The target is UPF0102 protein ENL23_02985 from unclassified Candidatus Bipolaricaulota, possibly just one domain of it: MNRRERIGKEGERAACEYLHKEGYSLIERNWRCPFGEIDIIARDGDTLAFVEVKRRSRSGYGGAEGALTLHKQRRIVAAARMYLSQVESDLPVRFDLVAIEKGRLSLFKSAFELEDRCTPTL

The starting binder is a nanobody, numbered sequentially along its chain: QVQLQESGGGLVQSGGSLRLSCAASRNGSRLLYAGWYRQAPGNQRELVASIDTLDFTNYVDSVKGRFTISRDIAENTVYLQMNSLNPEDTAVYYCKGLVRGSGTLRDYWGKGTQVTVSS

Folding the sequences together gives this model.
Amino acid sequence: MNRRERIGKEGERAACEYLHKEGYSLIERNWRCPFGEIDIIARDGDTLAFVEVKRRSRSGYGGAEGALTLHKQRRIVAAARMYLSQVESDLPVRFDLVAIEKGRLSLFKSAFELEDRCTPTL
Amino acid sequence: QVQLQESGGGLVQSGGSLRLSCAASRNGSRLLYAGWYRQAPGNQRELVASIDTLDFTNYVDSVKGRFTISRDIAENTVYLQMNSLNPEDTAVYYCKGLVRGSGTLRDYWGKGTQVTVSS
């Protein structure tokens, strides 16, 4: 395991431990499909949460701290739709974000939504 | 068709031990998250212990230090080791699990197994 893979796994492990403390139960990690990847799939009570883990560099003096671009959001949603298409599930879904900045973790529930009404008029 | 099968219940003296098992029966299914719940007469079903895919566990305070939840991925089975049992542990114990099957991701309940602790 090279250094970058080890650091990435350590950050995801920290996010998993953090989510556990927040009451989540972990289902899957690093789920991949042709459209993208979901970092963590977890359960928060009766909700199925698709969780993105985002690490900020020390030079990342960010505006919109949710610096999760619309492009990235669309890729996560596409991956989640693929996951959901492969299983029949009654659980409501939510998209969450765990941000890691200088070792500090923050949880943002419902960081973005699955838009059924994403029309061109916008 | 997925079924959760509990076993290991029974009658035991106070201070004794029991080991409960919960296995997902369908070949090709995977038990991802599981919890043990119990229900005494007149009470609501309550969570006792849970374990997730990374082996993070939760316990209700009344069983901490006495009960241990664990799982065997290869056997698709979750266990509850119950030590230092007392009469207040008497209940029907239910397994609830999130199972990924062929084309499904659903919660299932087992039918329950009786645990009776005599004084």

Every structure and binding effect described here is a computed prediction, and none has been measured.

The starting nanobody cannot be placed on the target with confidence, so neither L98 nor T104 in its CDR3 has known partners. What happens with L98F/T104D? Computed binding goes up, and this mutant becomes the best design so far. F98 rests against the target's I27, R43 and L91, while D104 only grazes the target's V87 and E88. An aromatic ring plausibly suits the surface formed by two aliphatic residues and the stem of an arginine, though the two mutations arrive together and neither can take sole credit.

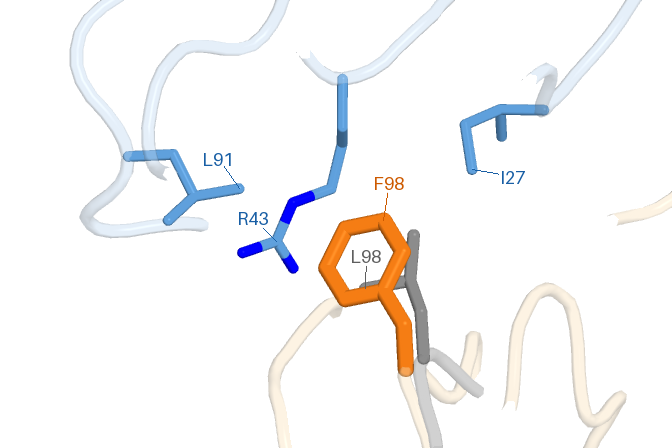
L98F is shown with the old side chain in gray, the new one in orange, and target residues I27, R43 and L91 in blue. Only one of the repeated predictions is pictured each time, with dashes for its possible hydrogen bonds; the text counts only contacts that most of the models share.

With the binder's F98 sitting against the target's I27, R43 and L91, what does the larger ring system of F98W do? The modelled interface deteriorates sharply, and F98 stays. The mutant has no reliable docking position, so there are no new contacts to inspect. One possibility is that the site accommodates a phenyl ring but lacks room for an indole.

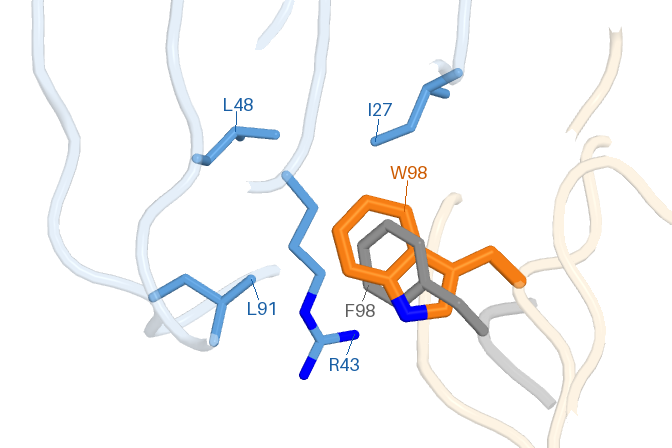
F98W is shown with target residues I27, R43, L48 and L91.

In CDR2, the binder's N58 only brushes H20, on a target helix. How does N58R fare? Computed binding goes up by a wide margin, and the mutation is carried forward. R58 hydrogen-bonds to the side chain of H20 and to the backbone of the target's H20 and Y24, and it lies against H20 and G23. Elsewhere, the binder's T53 loses its packing on the target's L26. The likely source of the gain is that arginine is long enough to reach the end of the helix and the loop after it, where backbone carbonyls can accept its hydrogen bonds.

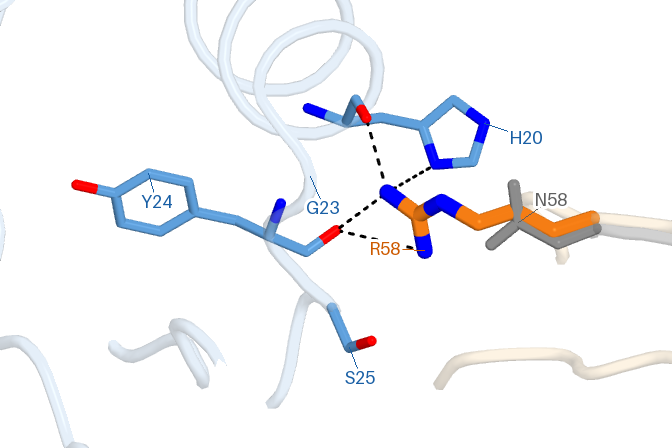
N58R is shown with target residues H20, G23, Y24 and S25.

Also in CDR2, T53 lies along a target strand. It pairs backbone to backbone with L26, hydrogen-bonds through its side chain to the backbone of L26 and I27, and packs against I27. What is the effect of T53W? The mutant underperforms in silico, so threonine remains. W53 keeps the backbone pairing and the contact with I27 but loses the side-chain hydrogen bonds. Threonine's small hydroxyl probably satisfies the exposed edge of the strand in a way that a bulky ring cannot.

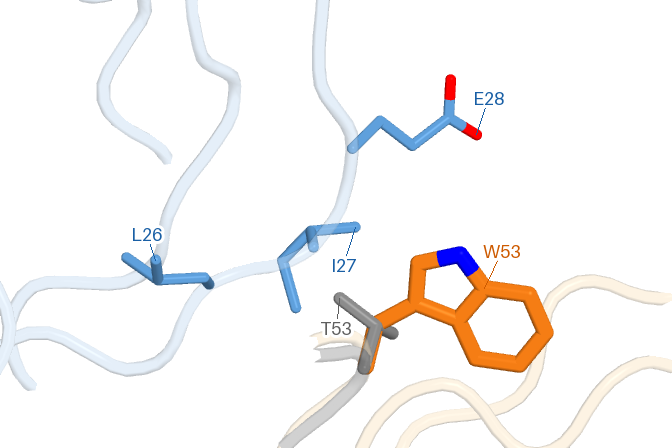
T53W is shown with target residues L26, I27 and E28.

In CDR1, the binder's Y33 leans on S25 of that same target strand. What comes of Y33I, which trades the ring for a branched aliphatic group? The modelled interface improves, giving a new best design so far. I33 still touches S25 and also meets the target's I27 and R43, the patch that F98 uses. The binder's R58 gains a hydrogen bond to S25, although its L32 leaves I27 and its K96 comes near the like-charged R43. A compact hydrophobic side chain seems to fit this patch more snugly than tyrosine does.

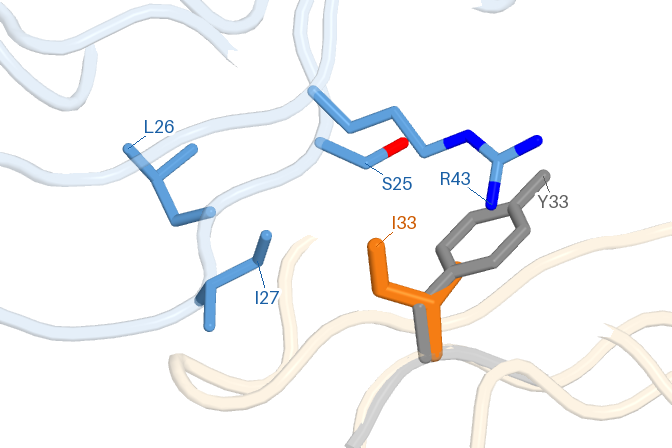
Y33I is shown with target residues S25, L26, I27 and R43.

The binder's D104 makes only glancing contact with V87 and E88 in a target loop. What if D104G removes the side chain altogether? Computed binding is essentially unchanged, and the best design so far keeps D104. G104 just skims E88. The binder's L105 gains contact with the target's S89, while its G103 loses a backbone hydrogen bond to E88. These shifts may offset each other, and the aspartate side chain appears to contribute little.

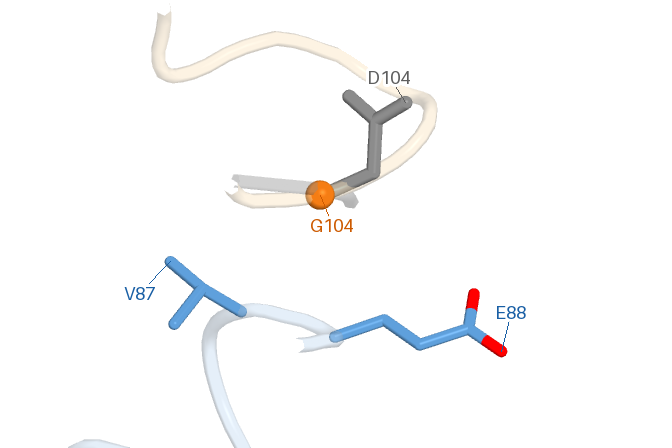
D104G is shown with target residues V87 and E88.

Back in CDR2, F56 covers the target's C16, E17 and H20 on the helix, along with L26 on the strand. How does F56L compare? The two are about level by the score, and F56 is retained. L56 packs only against H20. The contacts do not explain why giving up the other partners costs so little.

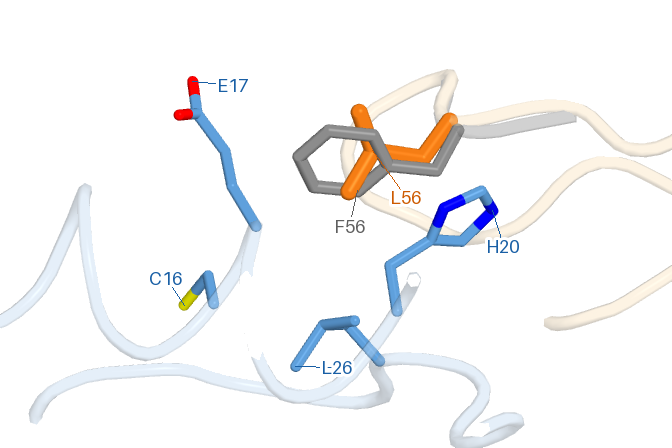
F56L is shown with target residues C16, E17, H20 and L26.

F56W/L105D enlarges that same ring over the helix and puts a charge in place of CDR3's L105, which packs against the target's V87 and pairs its backbone with E88. What is the combined result? The modelled interface is of much the same quality, and neither mutation is adopted. W56 touches the target's E17 and H20, and D105 preserves both of leucine's interactions. The binder's R100 gains a hydrogen bond to the target's Y83 and D104 settles against E88, while R58 loses its bond to S25. Both positions look tolerant, although opposing effects could be cancelling.

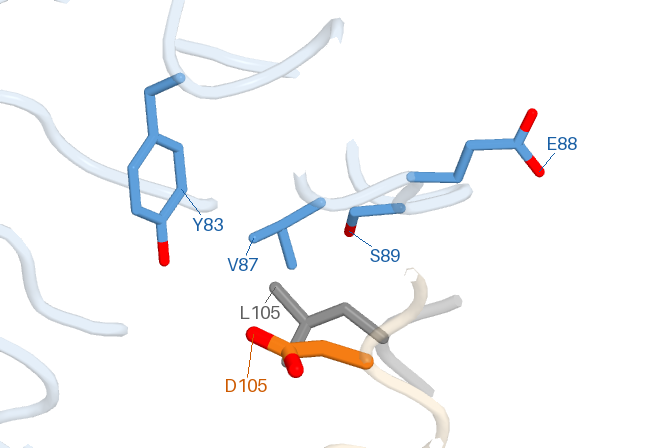
The L105D mutation of this pair is shown with target residues Y83, V87, E88 and S89.

Starting again from L105, with its V87 contact and backbone bond to E88, what does L105I bring? The mutant performs comparably in silico, so leucine stays. I105 keeps both interactions and adds the target's S89. The binder's D104 packs against E88, and its R106 forms a salt bridge with the target's D90. These additions yield no clear benefit, perhaps because contacts along an exposed loop must compete with water.

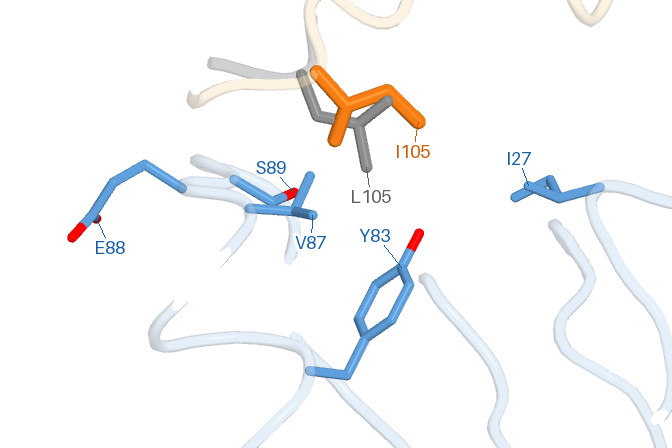
L105I is shown with target residues I27, Y83, V87, E88 and S89.

The binder's G103 also forms a backbone hydrogen bond with the target's E88. What follows when G103N gives it a side chain? Computed binding holds steady, and the mutation is not taken up. N103 makes the same backbone bond and nothing new. That interaction needs no particular side chain, which is probably why the exchange goes unnoticed.

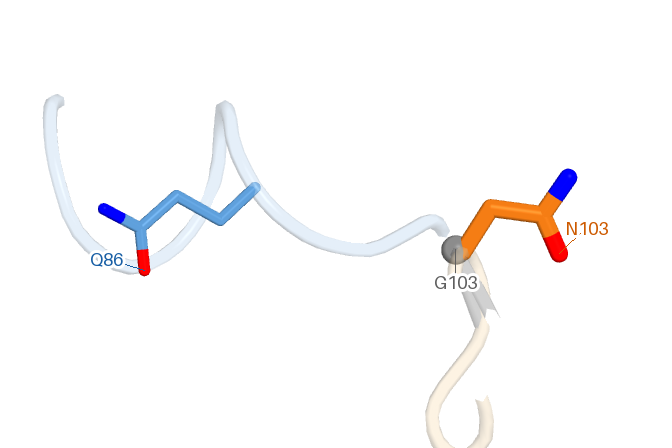
G103N is shown with target residue Q86.

In CDR1, R30 is only faintly in touch with the target's E28. In CDR3, D107 forms a salt bridge with the target's R43 while lying near the like-charged D46. Where does R30K/D107Y lead? The mutant is far inferior by the score and is set aside. K30 has no lasting contact with the target, and Y107 packs against R43 and hydrogen-bonds to it. The binder's R100 and L105 pick up contacts with the target's Y83, R100 leaves V87, and K96 is no longer close to R43. The lost salt bridge is a natural suspect, but this pair alone cannot assign the blame.

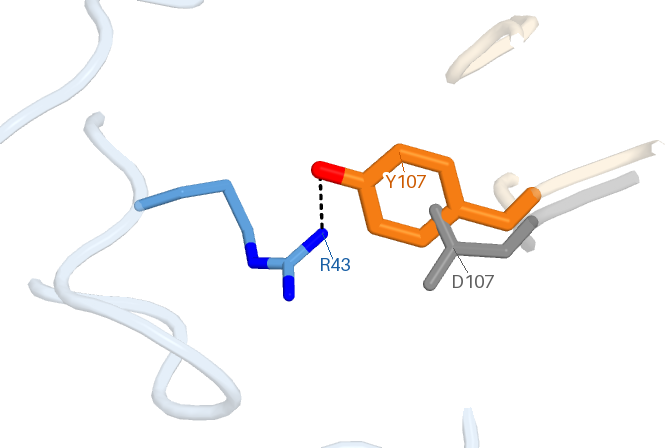
The D107Y mutation of this pair is shown with target residue R43.

What about D107Y by itself, replacing the aspartate that sits by the target's R43 and D46 while leaving R30 in place? Computed binding goes down steeply, so D107 is kept. Y107 again rests on R43 and hydrogen-bonds to it, and this mutation is evidently enough to cause a large loss without R30K. A neutral hydrogen bond seems a poor substitute for the charge pair, even with the repulsion from D46 removed. The aspartate may also help offset the positive charge of the binder's K96 near R43.

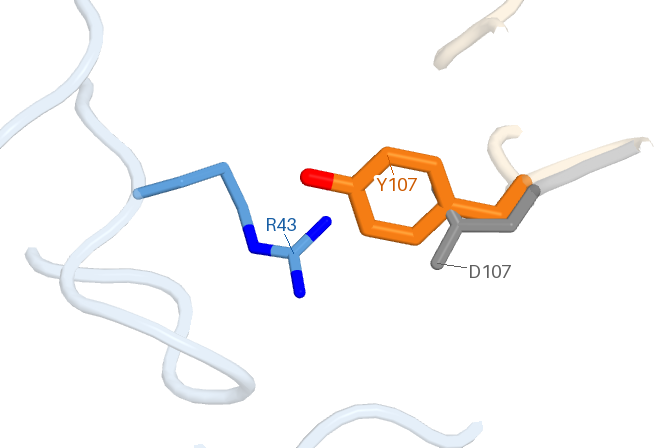
D107Y is shown with target residue R43.

Returning to the binder's D104, at the fringe of the target's V87 and E88, how does the small, uncharged side chain of D104S do? The modelled interface neither improves nor deteriorates appreciably, and the best design so far stands. S104 grazes the same two residues. Removing a negative charge beside E88 might have been expected to help, but the contact is probably too slight to matter.

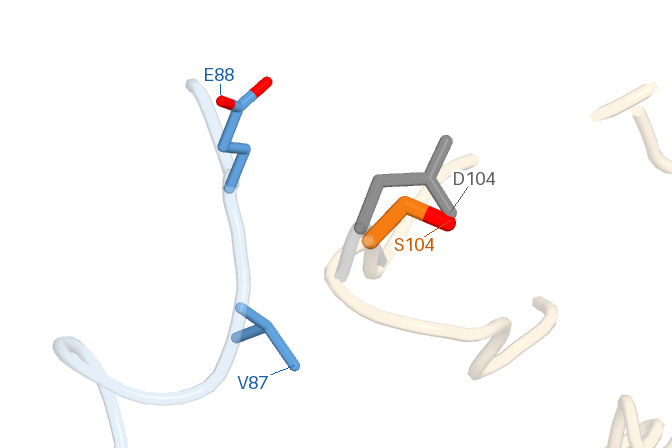
D104S is shown with target residues V87 and E88.

R100I/D104S combines that serine, in place of the lightly touching aspartate, with a change to CDR3's R100, which packs against the target's V87. What does this pair do? It roughly matches the best design so far in silico and is not carried forward. I100 also packs against V87, S104 remains marginal, and the binder's R106 gains a salt bridge to the target's D90. Since D104S alone has little effect, position 100 apparently does not need its charge, and isoleucine's carbons can stand in for the arginine stem.

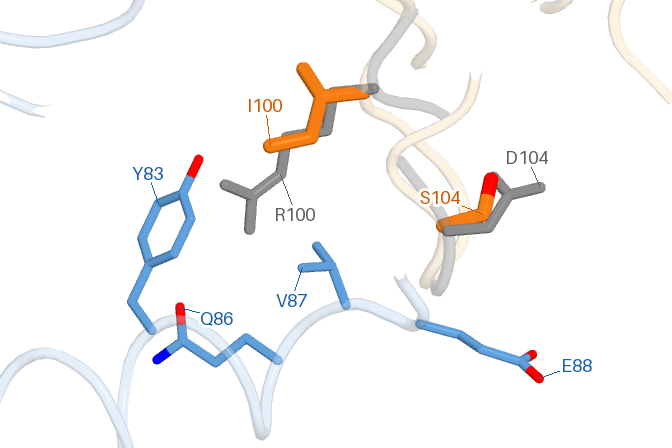
R100I/D104S is shown with target residues Y83, Q86, V87 and E88.

What if D104L places a hydrophobic side chain where the binder's aspartate skirts the target's V87 and E88? Computed binding stays about where it was, and D104 remains. L104 packs against E88, and the neighboring L105 reaches the target's S89. Leaning on a charged loop residue probably buries too little nonpolar surface to make a difference.

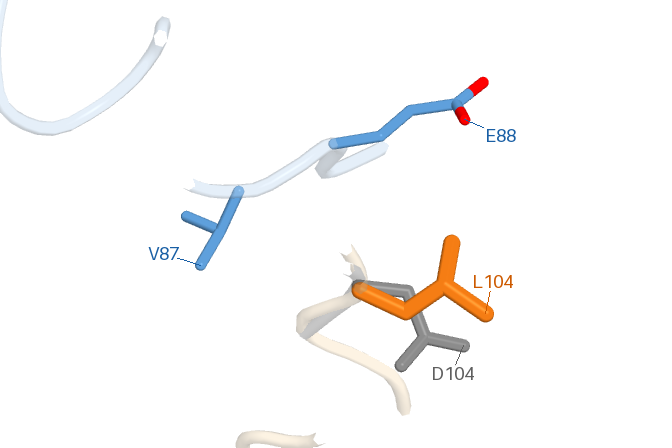
D104L is shown with target residues V87 and E88.

And how does D104H, with a polar ring, compare with the aspartate and its faint contact with V87 and E88? There is little between them by the score, so the mutation is left out. H104 touches those target residues just as lightly. Glycine, serine, leucine and histidine all behave much like aspartate here, suggesting that this side chain lies largely outside the working interface.

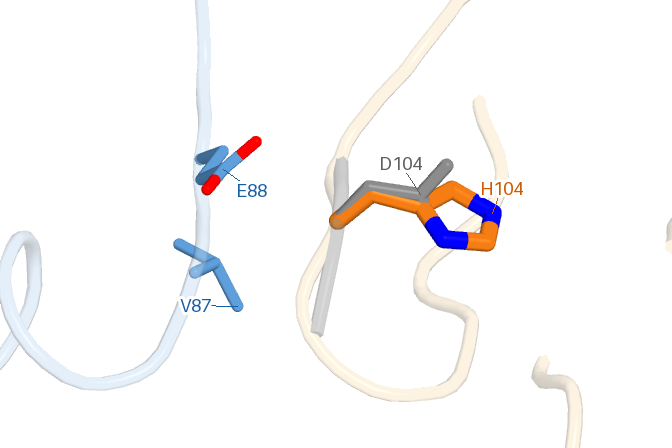
D104H is shown with target residues V87 and E88.

The best design overall carries Y33I/N58R/L98F/T104D. It is far superior to the start by the score and has a confidently predicted interface. Its sequence is: QVQLQESGGGLVQSGGSLRLSCAASRNGSRLLIAGWYRQAPGNQRELVASIDTLDFTRYVDSVKGRFTISRDIAENTVYLQMNSLNPEDTAVYYCKGFVRGSGDLRDYWGKGTQVTVSS

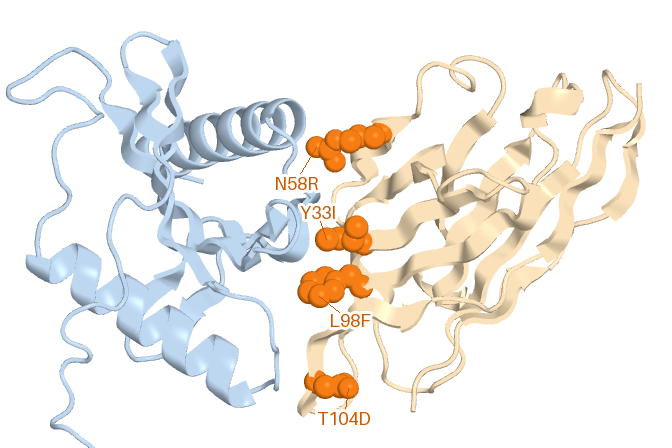
The whole final complex is shown with the target in pale blue, the binder in pale orange, and the side chains that differ from the start as orange spheres.

For this target, the predictions favor a binder that follows the S25 to I27 strand and holds on at either side of it. On one side, arginine at binder position 58 supplies hydrogen bonds to the target's H20, Y24 and S25. Along the strand, a small hydroxyl-bearing residue, threonine at 53, bonds to the backbone of L26 and I27, with the binder's D52 and L54 also touching L26. On the other side, the target's I27, R43 and L91 are best covered by moderately sized hydrophobic groups, isoleucine at 33 and phenylalanine at 98, with aspartate at 107 pairing with R43.

The predictions argue against tryptophan at 53 or 98, against the bulkier tyrosine at 33, and against exchanging the charge at 107 for tyrosine. Binder position 56 accepts leucine about as well as phenylalanine. Positions 100, 103, 104 and 105, facing the target's V87 and E88, tolerate the substitutions tried, but none of the later changes there, even those adding contacts, clearly raises computed binding.